Mutating a minibinder against a group I intron endonuclease

The target is a bacterial group I intron endonuclease: MDKRKELKLAYKQTPRPMGVYQIKNQVNGKVFICGSMNLPAFFNSQRFQLNLKSHRNKELQADWDLYGADAFTFDILETVNTEKVAQDDWRKTVSTLEEKWLNDLQPYGDKGYHKQSALAK

The starting minibinder is: SVEDLSEEEKAAIIRELLAALERAVDALVDVLEKGPSEELAREFDRAYEEFERAYVRAVRILYEMPGGEELLARILERPPQPQEVRKELEAQQ

Folding the sequences together gives this model.
């Protein structure tokens, strides 16, 4: 039995929470909200992008550079219960939760790093 | 500048990114399989730094090409940095 192949397969197949998270600037209270099908991987990707000055959200990138990584927290807001939600519905459920948290927190202007969509005006 | 690169040069930069990612994943698996030693941890750090440099060269190309953002998302699903992995293991104690 090839243990290395088993470790690679098990690592890639390990179940991972999906749901909605926030990045919060502890200095000014601004938040960035995002849904993800793989919260730990998305966490890692956000830190990677911000540390390498390549994040698409330019306002978040600027505050990251100004205040430093230690000024920010990464928190899970809500997870999808994958035991009760069919796999075909996971992506839609994550999107619905993301919309809910955007509506609840309204992270626009002084409250966060999101821009109101043209639809929302 | 990305605008000064030929299509062949862009493809080479993306291929280098994918190769660097593969080497970083292999180094991580070595740590997980054999346990963290100073030598294996340094090899993973080096491979991950090479991956970071390749990413910086490639990221603007990926943002501008068709399908590039999807490829970027898959690339960035890779395991956390060695320091974060070590913190995660310690937190489980």
């Amino acid at each position: 039995m090839d243990k290395r192949k088993e470790l690679k397969l098990a690592y890639k197949q390990t179940p991972r929470p999906m749901g909605v998270y926030q990045i919060k600037n502890q200095v000014n209270g601004k938040v960035f909200i995002c849904g993800s099908m793989n919260l730990p991987a998305f966490f890692n990707s956000q830190r990677f992008q911000l540390n390498l000055k390549s994040h698409r959200n330019k306002e978040l990138q600027a505050d990251w550079d100004l205040y430093g990584a230690d000024a920010f927290t990464f928190d899970i807001l809500e997870t999808v219960n994958t035991e009760k939600v069919a796999q075909d519905d996971w992506r839609k459920t994550v999107s619905t939760l993301e919309e809910k948290w955007l509506n609840d927190l309204q992270p626009y202007g002084d409250k966060g790093y999101h821009k109101q969509s043209a639809l929302a005006k | 500048s990305v605008e000064d690169l030929s299509e062949e040069e862009k493809a080479a930069i993306i291929r280098e990114l994918l190769a660097a990612l593969e080497r970083a994943v292999d180094a991580l698996v070595d740590v997980l399989e054999k346990g963290p030693s100073e030598e294996l941890a340094r090899e993973f750090d080096r491979a991950y730094e090479e991956f970071e440099r390749a990413y910086v060269r490639a990221v603007r190309i990926l943002y501008e090409m068709p399908g590039g953002e999807e490829l970027l998302a898959r690339i960035l699903e890779r395991p956390p940095q060695p320091q974060e992995v070590r913190k995660e293991l310690e937190a489980q104690q």

All structures and outcomes here are computed rather than measured, and real binding may differ.

1. What does V25I+L28F+Y63W+P79L do to the starting binder? Prediction: it is a far better predicted binder. On binder helix 1, I25 reaches target K8, Y11 and K12, where valine has no stable contact, while F28 stays against target Y11. W63 gives up a hydrogen bond to the target's S54 backbone but lies against H55 as well as R56, and L79 remains peripheral. Larger side chains plausibly bury more surface, though no single mutation can be credited. This candidate becomes the parent sequence, the base for further mutations.

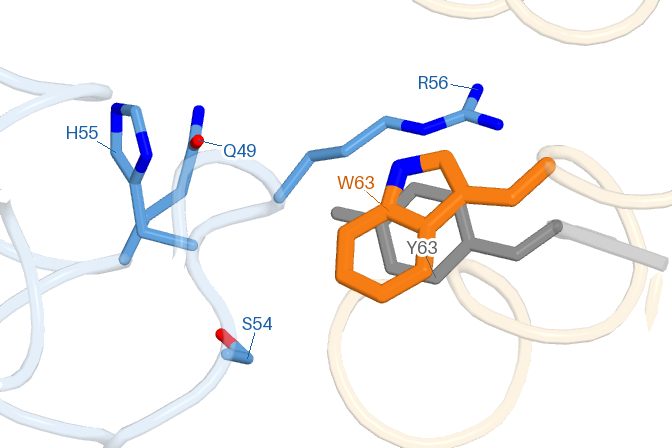
Binder Y63W near target Q49, S54, H55 and R56, with the old side chain gray, the new one orange and target residues blue. Each close-up shows one of several predicted models, with close polar atoms joined by dashes; some don't hold up in repeat predictions, and the text doesn't count them.

2. How does I25D+Y48F+E52K+Y55T compare with the parent sequence? Prediction: it is superior by the score. Binder D25 forms salt bridges with target K8 and K12 and a hydrogen bond to Y11, so a carboxylate seems to suit this positive patch better than isoleucine. Binder K52 and T55 still rest on target F48, although T55 lacks tyrosine's hydrogen bond to target Q49. The binder's own F48 makes no lasting contact. All four mutations are carried forward.

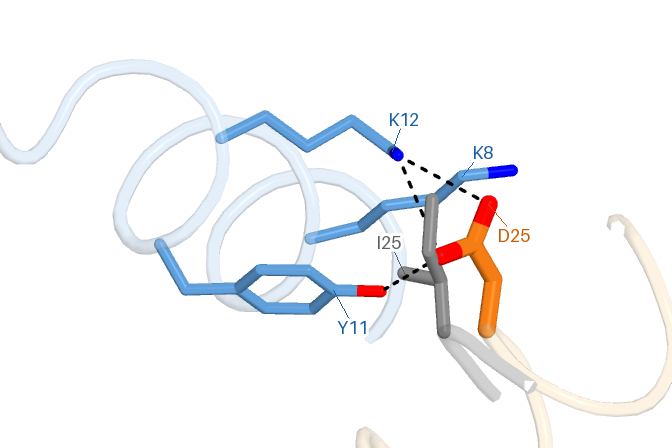
Binder I25D with target K8, Y11 and K12.

3. What follows from D25E+D30E+R60K+R78W? Prediction: the candidate is predicted to bind much more weakly. Binder E25 keeps the salt bridge to target K12 but loses K8 and Y11, and binder E30 no longer pairs with target R4. W78 lies against target Y11 and K12 without arginine's backbone hydrogen bond, while K60 sits off the interface. The length of the two acids may matter as well as their charge, but neither is tested alone. The parent sequence stays.

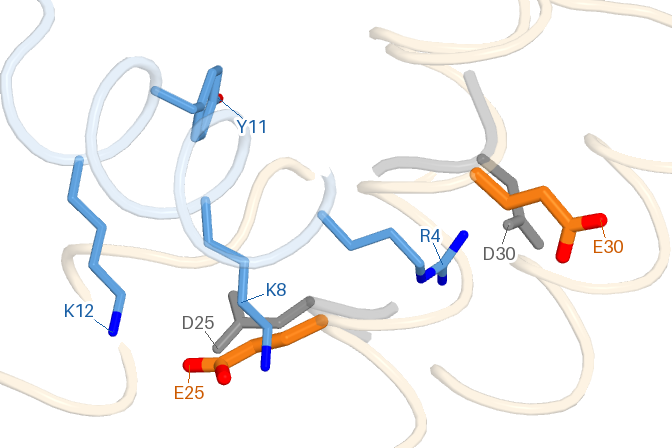
Binder D25E+D30E beside target R4, K8, Y11 and K12.

4. Does E33Y alter the picture? Prediction: predicted binding is essentially unchanged. Binder E33 lies against target R4 and L7 and forms a salt bridge with R4. Tyrosine gives up the charge pairing but keeps both neighbours and adds target K3. Its broad ring may compensate for the lost salt bridge. The mutation is not kept.

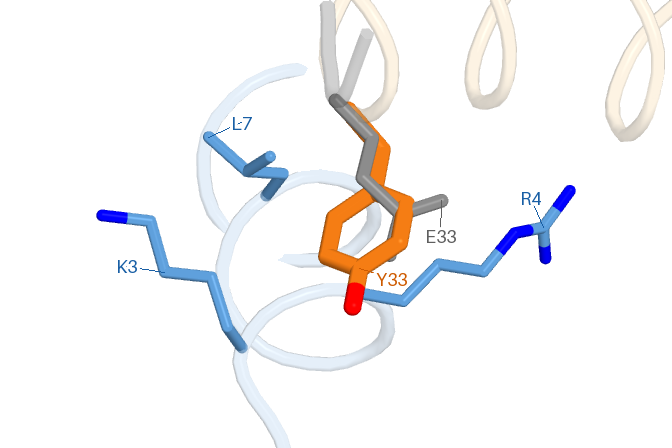
Binder E33Y with target K3, R4 and L7.

5. What happens when F48Y returns the binder's original tyrosine? Prediction: the mutation is predicted to boost binding. Binder Y48 only grazes target N44 and F48, where phenylalanine has no consistent contact. A hydroxyl may suit this edge of the interface, but such light contacts do not really explain the gain. This candidate becomes the parent sequence.

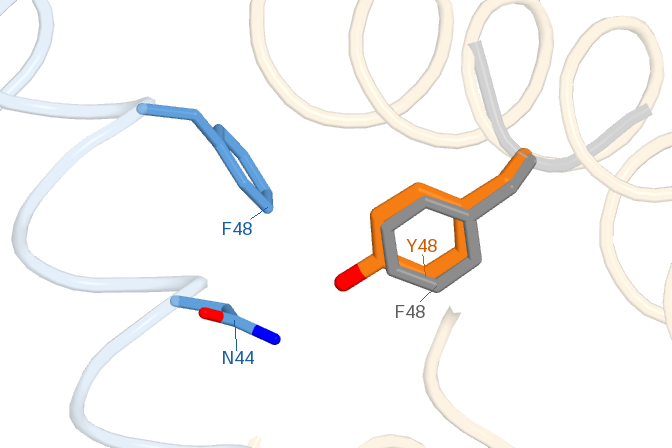
Binder F48Y near the target's N44 and F48.

6. How does K52E+L72A+R74K+Q81M fare? Prediction: it is far inferior by the score. The binder cannot be placed reliably, so its new contacts are unknown. In the parent sequence, Q81 touches target A41 and hydrogen-bonds to N44, a polar role that methionine's side chain would fill poorly. Binder K52 and R74 meet target F48 and R91 respectively, while L72 hardly reaches the target and may support the binder's fold. Any of the changes could contribute, and none is kept.

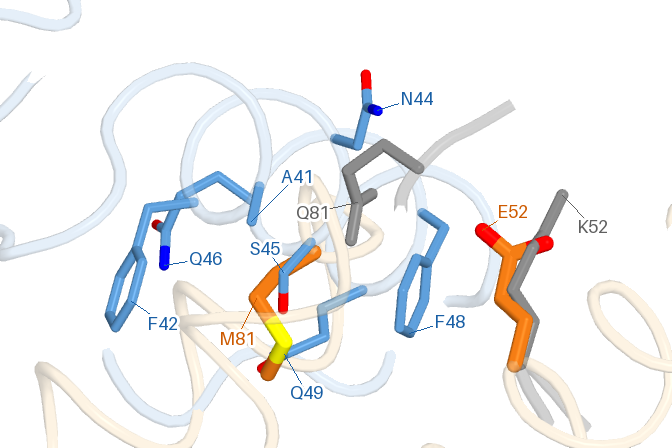
Binder Q81M+K52E, laid onto the parent's pose, near target A41, N44, S45 and F48.

7. What is the effect of F28L+V59N+E77W+Q81M? Prediction: predicted binding is greatly reduced. No trustworthy arrangement of the complex emerges. In the parent sequence, E77 lies against target M37 and pairs with R91, a salt bridge that tryptophan cannot make. The candidate also removes binder F28's ring from target Y11, the Q81 amide near target N44, and a valine that skims target S54. Q81M recurs from candidate 6, which is suggestive but does not isolate it. The parent sequence stands.

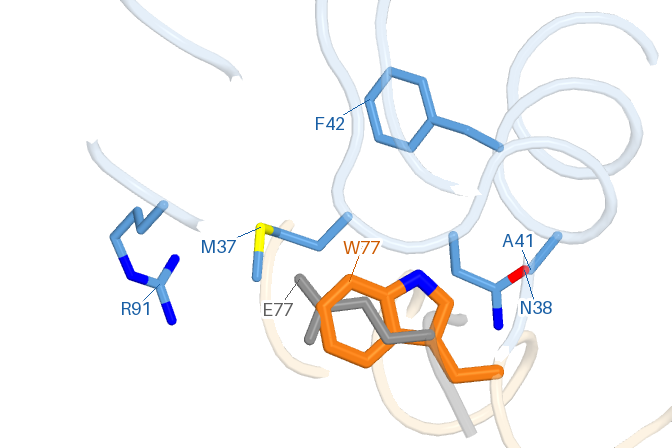
Binder E77W with target M37, N38, A41, F42 and R91.

8. What does the loop mutation P80H do? Prediction: it gives a poorer predicted binder. Binder P80 rests on target Y11, whereas histidine finds no stable partner. The binder shifts, gaining contacts between its helix 2 and target F48 and L52, but losing others, including the D25 salt bridge to target K12. Proline's compact, rigid ring probably both covers Y11 and shapes the loop. P80 is retained.

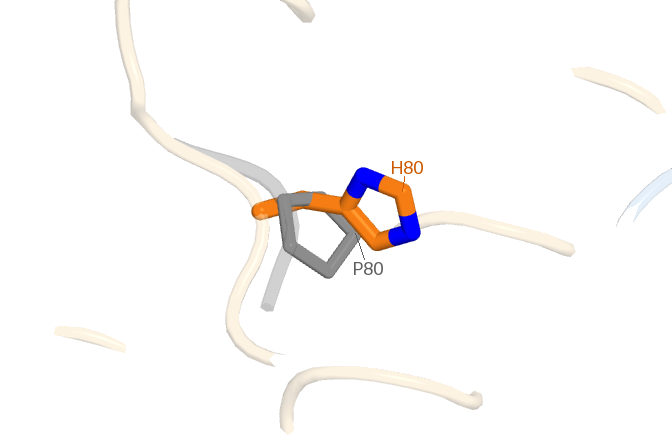
Binder P80H, with the parent laid onto the new pose and no target residue near enough to draw.

9. Where does L32F+R60K+R78L+P82A land? Prediction: it is predicted to bind far more weakly. Its placement is too uncertain to read contacts from. In the parent sequence, L32 fits against target L7 and Y11, and R78 hydrogen-bonds to target K12 through the backbone. Binder R60 sits near target K58, and P82 only brushes target N44. Phenylalanine might crowd the leucine's site, and losing a proline might loosen the chain, but both are conjecture. The mutations are dropped.

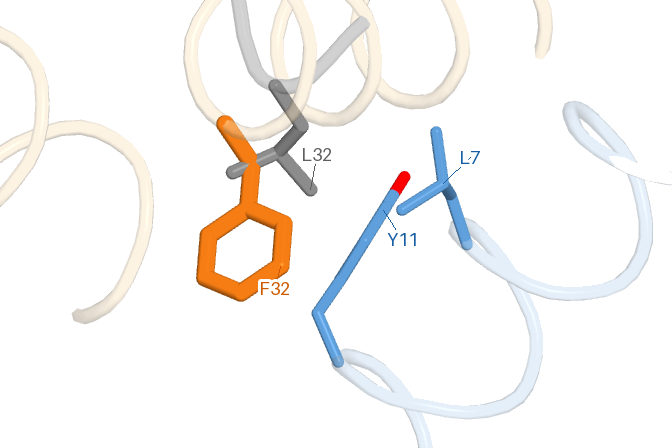
Binder L32F, laid onto the parent's pose, beside target L7 and Y11.

10. How does the binder respond to E33L? Prediction: the mutation is predicted to diminish binding sharply. Leucine still touches target R4 and L7 but has no salt bridge to R4. That loss cannot be the whole explanation, because E33Y loses it at no clear cost. Binder position 33 may need either a charge partner for R4 or a larger, polar-tipped side chain that reaches target K3, and leucine offers neither. E33 stays.

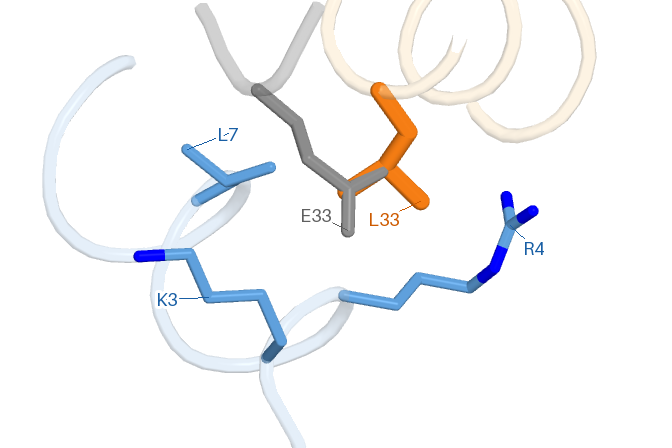
Binder E33L with target K3, R4 and L7.

11. What comes of V56W+E69D+R74Y+L76Y? Prediction: the candidate is inferior by the score. Binder W56 gains a hydrogen bond to the target's L52 backbone but leaves S54, while D69 preserves the salt bridge to target R56. Y74 removes a like-charge pairing with target R91, along with the packing there. Y76 still meets target F42 and S45 but loses the backbone hydrogen bond to N38. The losses apparently outweigh the gains, and the parent sequence is unchanged.

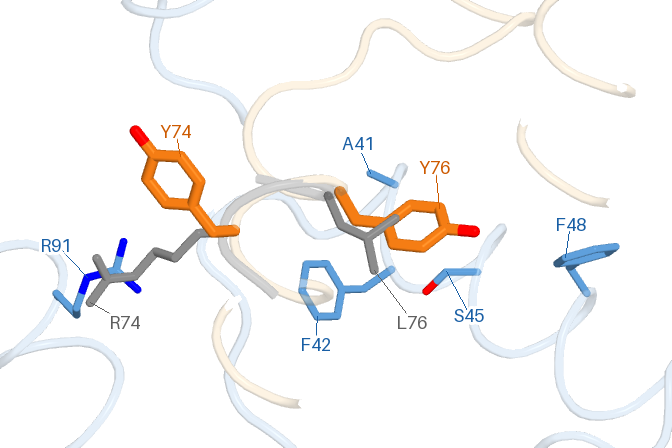
Binder L76Y+R74Y near target A41, F42, S45, F48 and R91.

12. How does D25L+E33H+L76N+E84K perform? Prediction: it is a much poorer predicted binder. No dependable binding geometry is found. The parent's D25, E33 and E84 form salt bridges with target K12, R4 and R16 respectively, and this candidate replaces all those acids, reversing the charge at 84. It also puts a polar amide where binder L76 covers target F42. Weaker charge complementarity is a likely contributor. Nothing is carried forward.

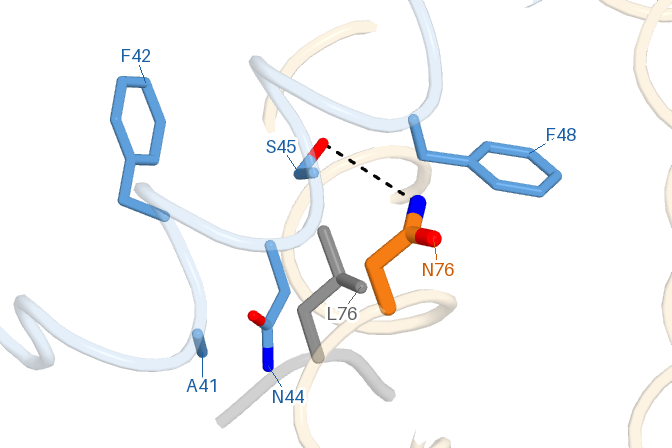
Binder L76N with target A41, F42, N44, S45 and F48.

13. What about V29L+K52E+E69R+E84R? Prediction: predicted binding is strongly reduced. Again the complex is too uncertain to interpret. In the parent sequence, E69 and E84 pair with target R56 and R16, so arginines there would be expected to turn attraction into repulsion. Binder V29 nestles among target R4, L7 and K8, where leucine may fit less well, and the share of K52E, beside target F48, is unknown. The candidate is set aside.

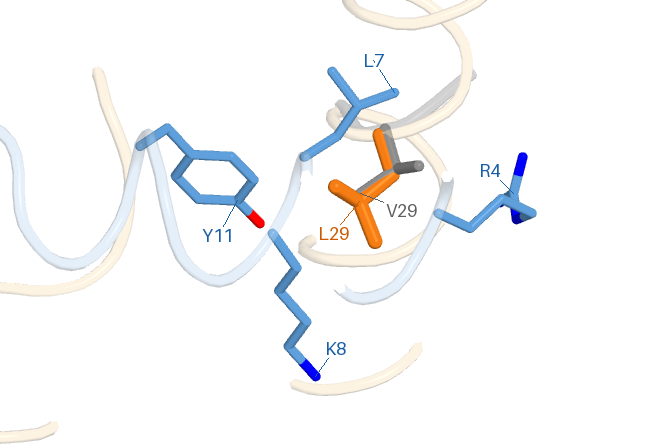
Binder V29L, laid onto the parent's pose, among target R4, L7, K8 and Y11.

14. What results from D26W+L32M+R78Q+Q81S? Prediction: by the score, it is far inferior to the parent sequence. Binder W26 spreads over target R4, K5 and K8 but loses the backbone hydrogen bond to R4. S81 lacks glutamine's contacts with target A41 and N44, presumably being too short. M32 and Q78 largely preserve their predecessors' contacts, which points tentatively to binder positions 26 and 81. None of these mutations is adopted.

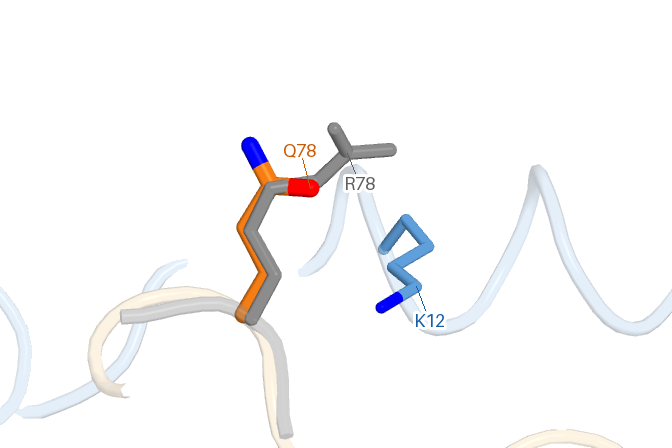
Binder R78Q next to target K12.

15. How does K52L+E69D+L76Y+R78F compare? Prediction: this set is predicted to diminish binding greatly. Binder F78 stays against target K12 but loses the backbone hydrogen bond. Otherwise much survives: L52 meets target S45 and F48, D69 pairs with target R56, and Y76 keeps leucine's partners. Elsewhere, binder T55 leaves target F48 and W63 leaves target S54, while other contacts appear. These changes do not explain so large a drop. The parent sequence remains.

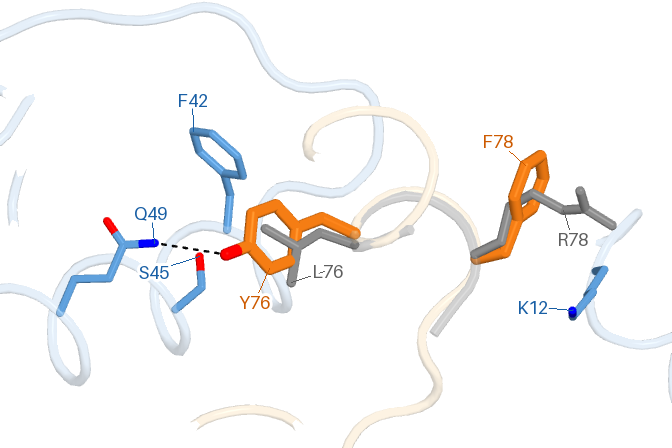
Binder L76Y+R78F with target K12, F42, S45 and Q49.

16. What does D26T+F28W+V29Y+E69Q bring? Prediction: it is a far poorer predicted binder. Binder Y29 touches only target R4, whereas valine also reaches L7 and K8. W28 stays on target Y11, T26 loses the backbone hydrogen bond to target R4, and Q69 trades target R56 for F42 and Q49. The binder shifts and its D25 loses the salt bridge to target K12, perhaps because bulkier rings unseat helix 1. These mutations are discarded.

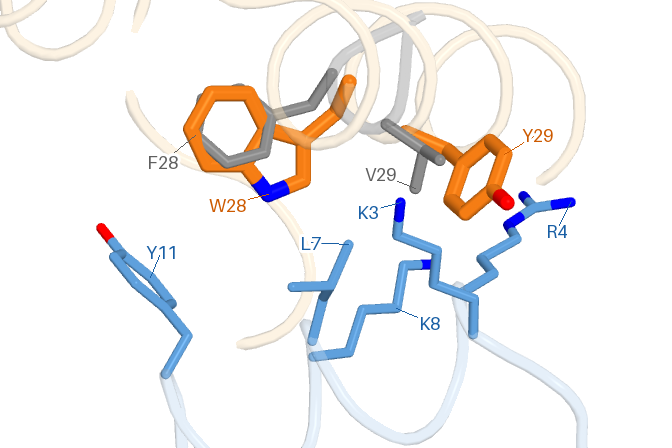
Binder V29Y+F28W, with the parent laid onto the new pose, near target K3, R4, L7, K8 and Y11.

The best design is candidate 5, which carries V25D+L28F+E52K+Y55T+Y63W+P79L and is predicted to bind far more tightly than the start: SVEDLSEEEKAAIIRELLAALERADDAFVDVLEKGPSEELAREFDRAYEEFKRATVRAVRILWEMPGGEELLARILERLPQPQEVRKELEAQQ

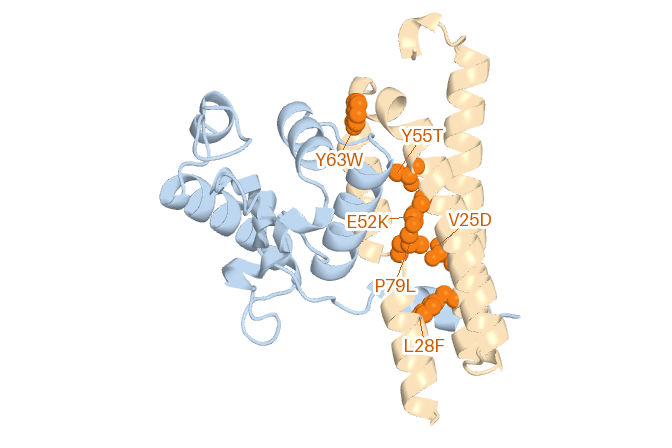
The final complex, with the target pale blue, the binder pale orange and side chains that differ from the start as orange spheres.

The predictions favor a binder that meets this target's lysines and arginines with acids. Binder D25 pairs with target K12, D30 and E33 with target R4, E69 with target R56, E77 with target R91, and E84 with target R16. Aspartate appears preferable at 25 and 30, while position 33 tolerates tyrosine but not leucine.

Between these charges, they favor closely fitted nonpolar side chains: binder F28, V29, L32 and P80 around target L7 and Y11, and binder A73 and L76 on target F42. Binder K52 and T55 cover target F48, the broad ring of W63 lies along target S54, H55 and R56, and Q81 hydrogen-bonds to target N44. At binder position 48, tyrosine is favored over phenylalanine.

The predictions disfavor replacing binder P80 with histidine. They also disfavor combinations that remove or reverse several acids, enlarge V29, or replace L76, R78 or Q81, although these lessons come from grouped mutations and are less certain for any one position.